# Exploring substitutions in a minibinder against AFM12_07820

The target is AFM12_07820, a UPF0102 protein from Spirosomataceae. Its site combines a strand available for backbone pairing with a largely hydrophobic surface extending to the C-terminus.

Target sequence: MAKNKRKVGEKGEQWAVDFLVAKGYEIIERNYQASRYEIDIIARQGEWLVFVEVKLRGDQDHGLPEDNAGKAKQNFLIKGADIYLNQNDWDGKVRFDLIAITVRPFEIVHFEDAFY

Starting 94-residue minibinder: GARVLNVTVLMRRVTPFEEIEREVRAAQQRVADGAPVPYDVSFRLRLDAERDPYPLLALRIVPRNRRGPNRRADREFLRGLIDALLVLFHRLGQ

Folding the sequences together gives this model.
């Protein structure tokens, strides 16, 4: 069960990585873990250090608005980014993005500067 | 500052531009729930059907005015708008 969940998450993450690379982003880290906080993708676009949340949506999840658990995850991502920035000098700009992916039909939506 | 929400959508079907704009504005009004909508939308549809089997839609959602003091309300509006746009783009992609 945990192996299958990780494999599905890795596929969604890979689609997001490929999409970002095609858009000219440089991938810095994947699956960054700091304390209890996780960041799916850390990427760079010019002067922007970009922390990316990847959301893979199934057919049952289509059309459902972001709930309180999703808002808590974004706050966790922001805290993880603070830890990353304390450990890695960065003088440029910082941004938080959301990439949402569905598979039936296949669709990628990328929101730049989606939360803060 | 003047934060801009840039949205890139890789989707299977092309929806007429005027319908997309109408639906996005309706979503903004619904999320605003009677308050003035703090953002304006400008967007371009980019199509390359011969090179890309999926059209790429790009949106820029720009604040109507420079930022005042109500940053919490702006964050909540933005979160609500993102949720509404995800519902919208899923529906339009059917």
């Amino acid at each position: 069960m945990a192996k299958n969940k990780r494999k599905v998450g890795e596929k969604g993450e890979q689609w997001a990585v490929d999409f970002l690379v095609a858009k000219g982003y440089e991938i810095i880290e994947r699956n960054y873990q700091a304390s209890r906080y996780e960041i799916d993708i850390i990427a760079r676009q010019g002067e922007w250090l970009v922390f990316v949340e990847v959301k893979l949506r199934g057919d049952q999840d289509h059309g459902l608005p972001e709930d309180n658990a999703g808002k808590a995850k974004q706050n966790f991502l922001i805290k993880g980014a603070d830890i990353y920035l304390n450990q890695n000098d960065w003088d440029g700009k910082v941004r938080f993005d959301l990439i949402a992916i569905t598979v039936r039909p296949f669709e990628i939506v990328h929101f730049e500067d989606a939360f803060y | 500052g003047a934060r801009v929400l840039n949205v890139t959508v890789l989707m299977r079907r092309v929806t007429p531009f005027e319908e997309i704009e109408r639906e996005v504005r309706a979503a903004q009004q619904r999320v605003a729930d009677g308050a003035p909508v703090p953002y304006d939308v400008s967007f371009r549809l980019r199509l390359d059907a011969e090179r890309d089997p999926y059209p790429l839609l790009a949106l820029r959602i720009v604040p109507r005015n420079r930022r005042g003091p109500n940053r919490r309300a702006d964050r909540e509006f933005l979160r609500g708008l993102i949720d509404a746009l995800l519902v919208l783009f899923h529906r339009l992609g059917q």

The binder's first strand pairs with the target's Ile108, His110 and Glu112, while its second helix covers the target's Val109, Phe111 and Ala114. All structures and outcomes here are a model's predictions, plausible but untested by experiment.

## Design 1: tyrosine 54 to tryptophan

Problem: What does a larger ring do in this binder loop?

Solution: It is expected to enhance affinity, making this design the current lead. Neither ring contacts the target steadily, so the cause is unclear, although binder Thr8 gains packing against target Lys23.

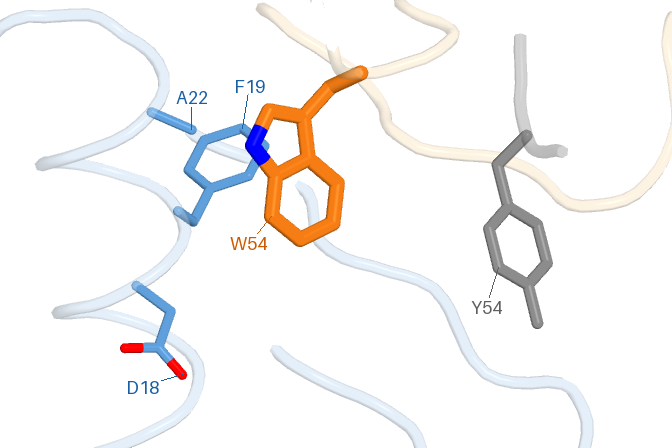
Tyrosine 54 (gray, superimposed) to tryptophan (orange), with target Asp18, Phe19 and Ala22 (blue). These views use one predicted model apiece and draw its polar contacts as dashes; the text goes by what most predictions agree on, which may be fewer bonds.

## Design 2: proline 63 to tyrosine, aspartate 83 to phenylalanine, histidine 90 to arginine

Problem: How do one third-strand and two second-helix substitutions combine?

Solution: They are predicted to stabilize the complex greatly, and all three pass into the current lead. Tyr63 adds a hydrogen bond to target Tyr116. Asp83 lay near the target's like-charged Glu66, whereas Phe83 rests against target Leu64 and Pro65, plausibly trading repulsion for hydrophobic contact. Arg90 replaces a loosely engaged histidine but approaches the target's positive Arg57. Their individual contributions cannot be separated.

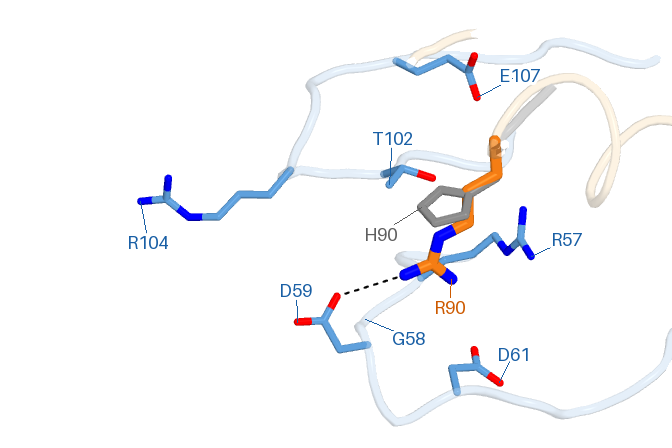
Histidine 90 to arginine, with target Arg57, Thr102, Arg104 and Glu107.

## Design 3: valine 9 to alanine, leucine 56 to alanine, leucine 85 to valine

Problem: What follows from shrinking side chains in two strands and the second helix?

Solution: Expected affinity drops sharply, and no reliable binding arrangement emerges. In the current lead, Val9 meets target Glu107 and Val109, Leu85 meets target Phe111, and Leu56 grazes target Phe19. Smaller residues probably leave gaps.

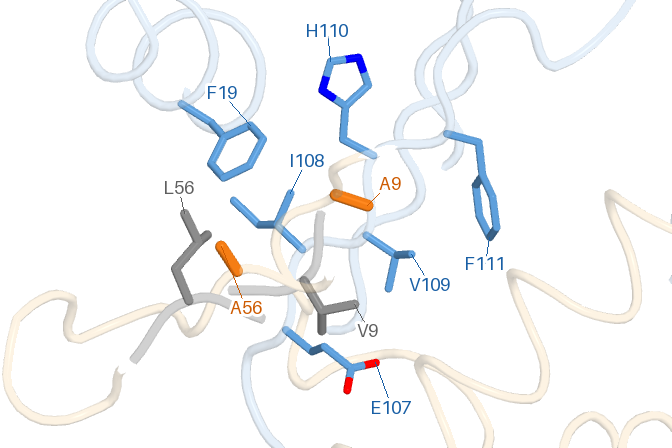
Valine 9 and leucine 56 to alanine, overlaid on the lead beside target Phe19, Glu107 and Val109.

## Design 4: leucine 10 to phenylalanine, glutamate 76 to leucine, phenylalanine 89 to tryptophan

Problem: What about more bulk and less charge?

Solution: The combination is computed to be very unfavorable, leaving the binder's placement uncertain. Larger rings may crowd the spots where first-strand Leu10 meets target Phe19 and Ile108, and helical Phe89 meets target Val109. Glu76's salt bridge to target Lys71 is also removed.

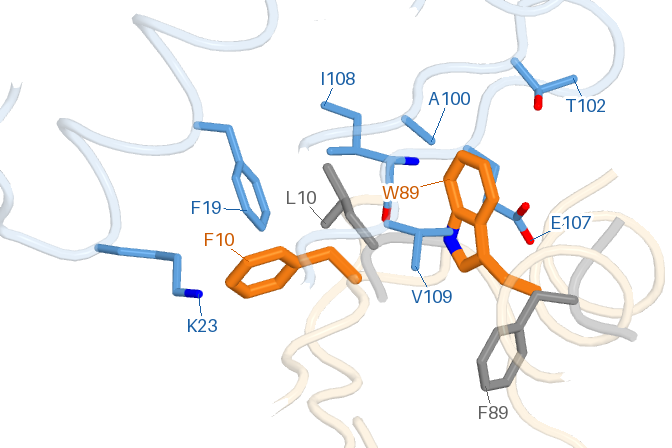
Leucine 10 to phenylalanine and phenylalanine 89 to tryptophan, overlaid on the lead beside target Phe19, Ile108 and Val109.

## Design 5: tryptophan 54 to tyrosine

Problem: What if the loop regains its original residue?

Solution: Predicted affinity is essentially unchanged, and Trp54 stays. Either ring now lies against target Phe106, suggesting that both suffice in this background.

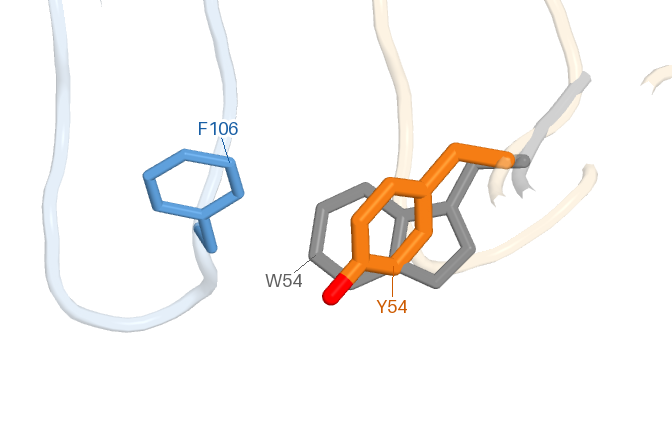
Tryptophan 54 to tyrosine, with target Phe106.

## Design 6: phenylalanine 83 to glutamine, leucine 85 to tyrosine, leucine 86 to methionine

Problem: How does a more polar second helix fare?

Solution: It is predicted to destabilize the complex substantially. Gln83 loses target Leu64 and Pro65, Tyr85 loses target Phe111, and Met86 moves from target Arg57 and Phe111 to Val109. The binder shifts and forms new salt bridges, which apparently cannot replace the lost packing.

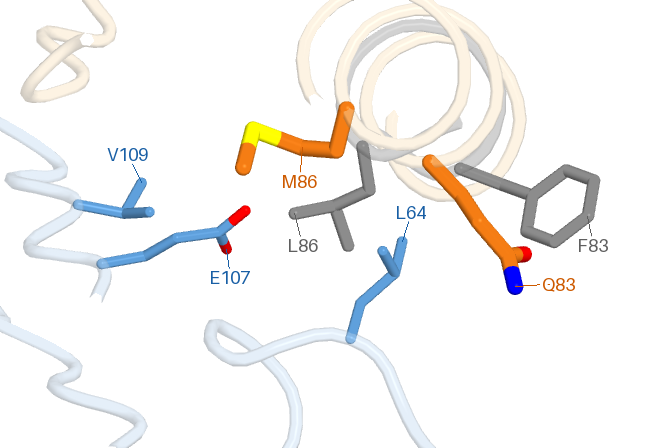
Leucine 86 to methionine and phenylalanine 83 to glutamine, with the lead superimposed, beside target Leu64, Glu107 and Val109.

## Design 7: leucine 5 to asparagine, arginine 71 to serine, leucine 86 to tryptophan

Problem: What do two small polar residues and a bulky ring do?

Solution: They are expected to reduce affinity severely, with no dependable pose. First-strand Leu5 and helical Leu86 both contact target Phe111 in the current lead, where asparagine may be too polar and tryptophan too large. Serine probably lacks Arg71's reach to target Tyr116.

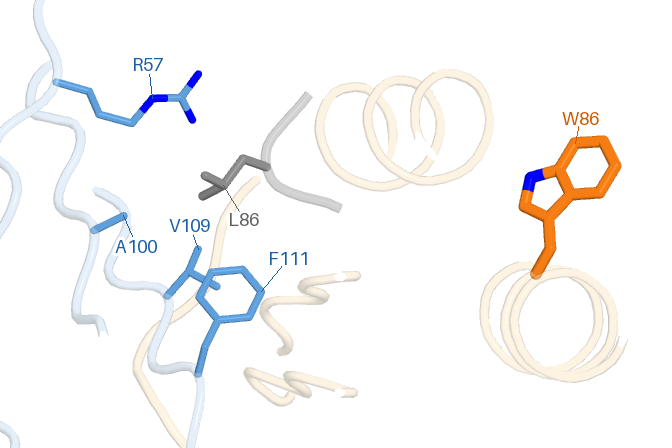
Leucine 86 to tryptophan, overlaid on the lead beside target Arg57 and Phe111.

## Design 8: arginine 51 to glutamine

Problem: Does this loop charge matter?

Solution: Removing it is computed to be roughly neutral, so the current lead stands. Arg51 only brushes target Ala22 and glutamine makes no lasting contact, consistent with a peripheral position.

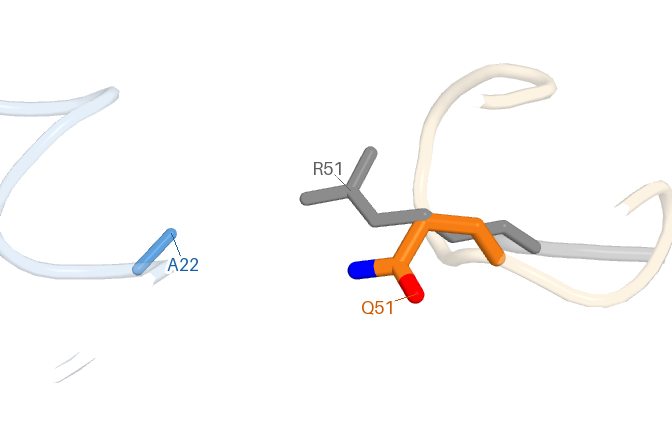
Arginine 51 to glutamine, with target Ala22.

## Design 9: tyrosine 63 to lysine, arginine 75 to lysine, glutamine 94 to leucine

Problem: What comes of two lysines and a hydrophobic final residue?

Solution: The modelled complex is much less stable and its geometry uncertain. Tyr63 and helical Arg75 hydrogen-bond to target Tyr116 in the current lead, and lysine may mimic neither the phenol nor the flat guanidinium group. Gln94 merely skims target Pro105.

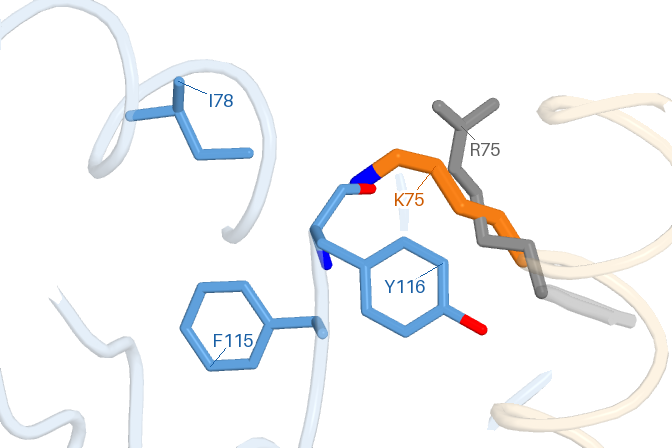
Arginine 75 to lysine, overlaid on the lead beside target Phe115 and Tyr116.

## Design 10: leucine 56 to serine, isoleucine 82 to lysine, phenylalanine 83 to methionine

Problem: How do a polar third-strand residue and two flexible helix residues perform?

Solution: They are expected to reduce affinity. Ser56 loses a faint contact with target Phe19, and Met83 only grazes target Leu64, losing Pro65. Lys82 keeps contact with target Phe111 and hydrogen-bonds to target Ala114's backbone, but placing charge on this nonpolar patch may be costly.

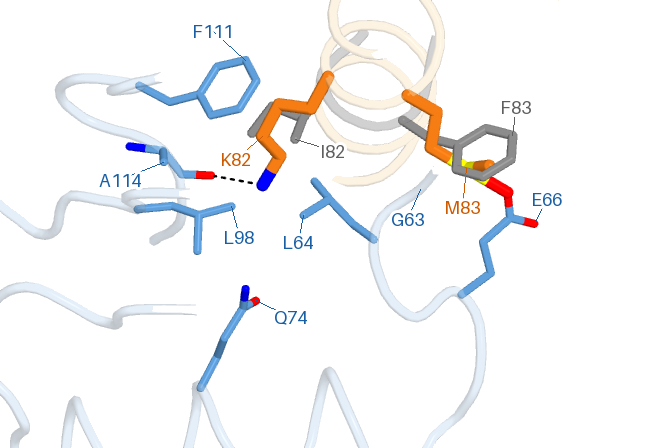
Isoleucine 82 to lysine and phenylalanine 83 to methionine, with target Leu64, Phe111 and Ala114.

## Design 11: glutamate 76 to leucine, isoleucine 82 to lysine, phenylalanine 89 to isoleucine

Problem: What if Lys82 comes with other helix substitutions?

Solution: This set is computed to be strongly unfavorable and yields no trustworthy pose. It removes the salt bridge to target Lys71, puts charge where Ile82 met target Phe111, and takes the ring away from target Val109. Any of these could contribute.

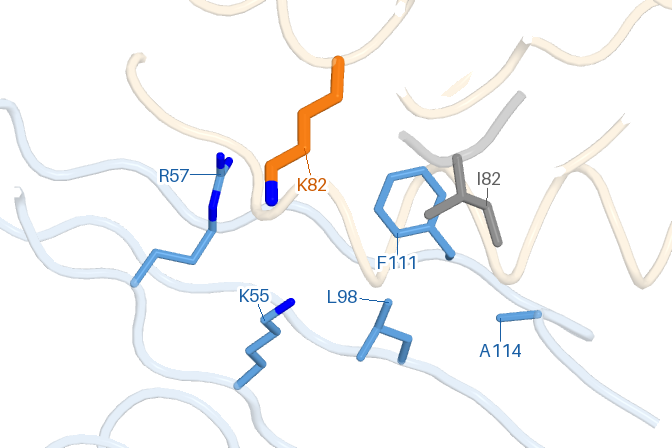
Isoleucine 82 to lysine, overlaid on the lead beside target Arg57, Phe111 and Ala114.

## Design 12: leucine 10 to methionine, glutamate 76 to valine, phenylalanine 83 to tyrosine

Problem: What happens when two conservative substitutions accompany removal of an acid?

Solution: Expected affinity hardly moves, and the current lead is kept. Met10 preserves leucine's contacts with target Phe19 and Ile108, and Tyr83 still covers target Pro65. Val76 gives up the salt bridge to target Lys71, which therefore seems dispensable here.

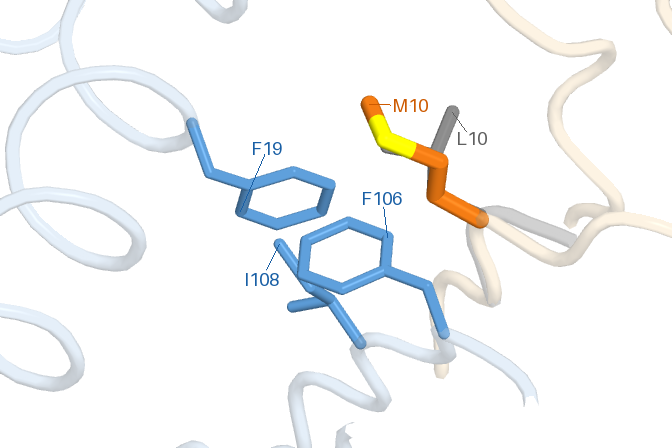
Leucine 10 to methionine, with target Phe19, Phe106 and Ile108.

## Design 13: phenylalanine 89 to lysine

Problem: How does a charge compare with a ring late in the second helix?

Solution: Lysine is predicted to destabilize the complex markedly. It exchanges packing against target Val109 for a salt bridge with target Glu107. The binder shifts, and its Arg71 and Arg75 lose interactions with target Tyr116. This lone substitution suggests that hydrophobic contact here helps position the helix.

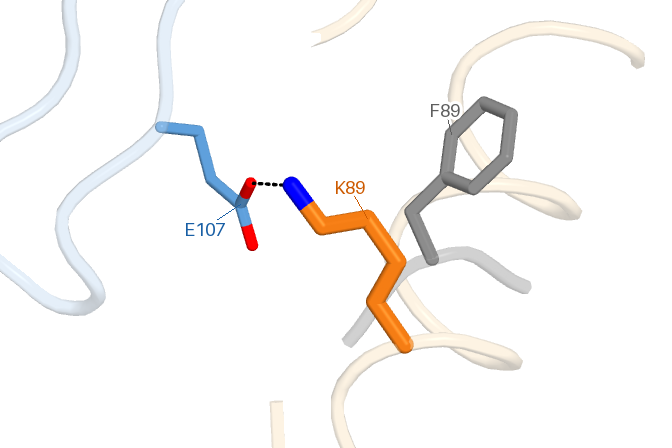
Phenylalanine 89 to lysine, with the lead superimposed, beside target Glu107.

## Design 14: valine 7 to glutamine, arginine 12 to methionine, glutamine 94 to proline

Problem: What does a polar first-strand residue do alongside two loop substitutions?

Solution: Predicted affinity falls steeply, with no clear docking position. Arg12 and Gln94 scarcely reach target Phe106 and Pro105, so replacing Val7, which sits against target Phe111, is the likeliest cause, though it is not tested alone.

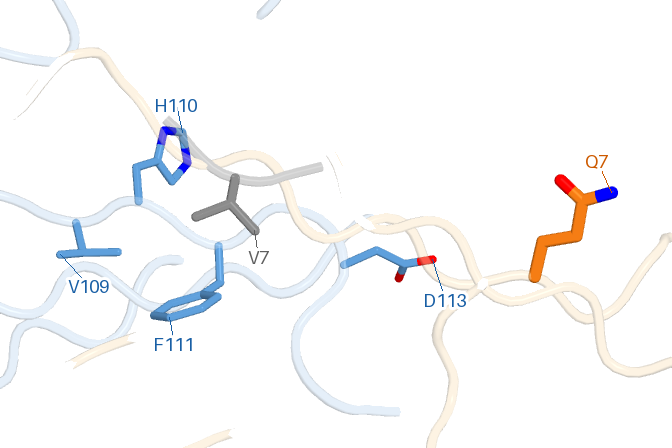
Valine 7 to glutamine, overlaid on the lead beside target Val109 and Phe111.

## Design 15: arginine 75 to leucine, isoleucine 82 to tryptophan, glutamine 94 to leucine

Problem: What about more hydrophobic surface on the helix and tail?

Solution: The result is computed to be highly unfavorable, and the pose is unresolved. Leucine cannot reproduce Arg75's hydrogen bond to the backbone of target Tyr116, and tryptophan may overfill Ile82's space against target Phe111 and Ala114.

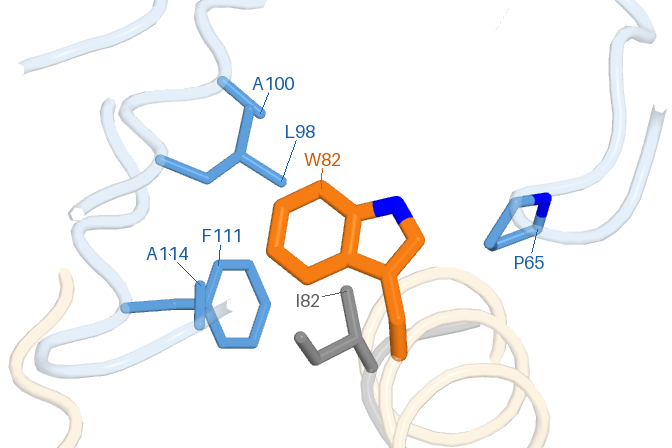
Isoleucine 82 to tryptophan, overlaid on the lead beside target Leu98, Phe111 and Ala114.

## Design 16: arginine 79 to alanine

Problem: What does trimming this helix side chain do?

Solution: It is expected to reduce affinity greatly, leaving no convincing placement. Despite their like charges, Arg79 lies against target Lys71, and it also hydrogen-bonds to target Gln74. Those contacts seem to outweigh any repulsion.

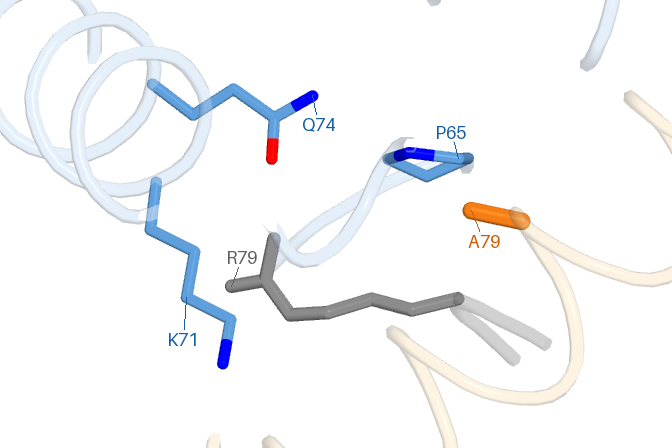
Arginine 79 to alanine, overlaid on the lead beside target Lys71 and Gln74.

## Design 17: tyrosine 63 to glutamate, leucine 78 to lysine, arginine 79 to glutamate

Problem: How do two added charges and a charge reversal play out?

Solution: They are predicted to destabilize the complex severely, without a reliable pose. Glu79 could in principle attract target Lys71, but it replaces a seemingly important arginine. Tyr63's hydrogen bond to target Tyr116 and Leu78's packing against target Ala114 and Tyr116 are probably disrupted too.

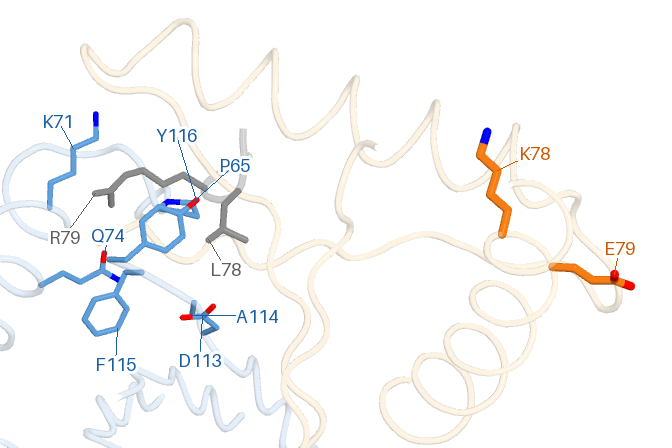
Leucine 78 to lysine and arginine 79 to glutamate, overlaid on the lead beside target Lys71, Gln74, Ala114 and Tyr116.

## What this target wants from a binder

Design 2 is the best overall, carrying Trp54, Tyr63, Phe83 and Arg90. Its interface is confidently modelled, and its predicted binding is far better than the starting design's.

Final sequence: GARVLNVTVLMRRVTPFEEIEREVRAAQQRVADGAPVPYDVSFRLRLDAERDPWPLLALRIVYRNRRGPNRRADREFLRGLIFALLVLFRRLGQ

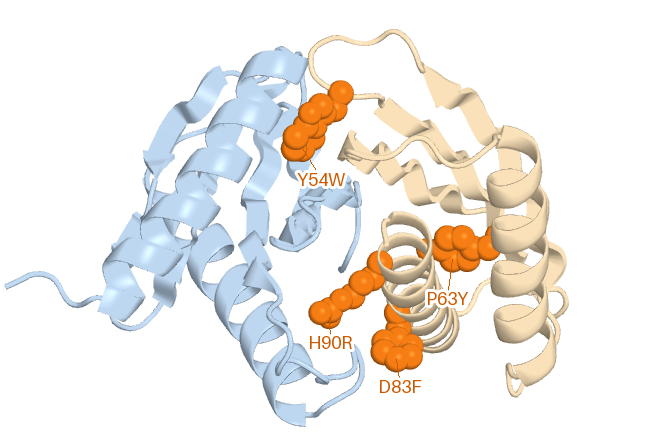
The final complex, with the target pale blue, the binder pale orange and the substituted side chains as orange spheres.

The predictions favor a first strand paired with the target's backbone and lined with hydrophobic residues: Leu5, Val7, Val9, and leucine or methionine at position 10. On the binder's second helix, they favor Ile82, Leu85 and Leu86 around target Phe111, Phe89 over target Val109, and an aromatic ring at position 83 against target Pro65.

Around this core, the preferred binder surrounds target Tyr116 with Tyr63, Arg71, Arg75 and Leu78, and keeps Arg79 within reach of target Gln74. The case is most direct for binder Arg79 and Phe89, each tested alone, while the rest is inferred from combined substitutions. The predictions argue against shrinking the core's aliphatic residues, replacing core residues with tryptophan, or trading hydrophobic packing for charge, even when a new salt bridge forms.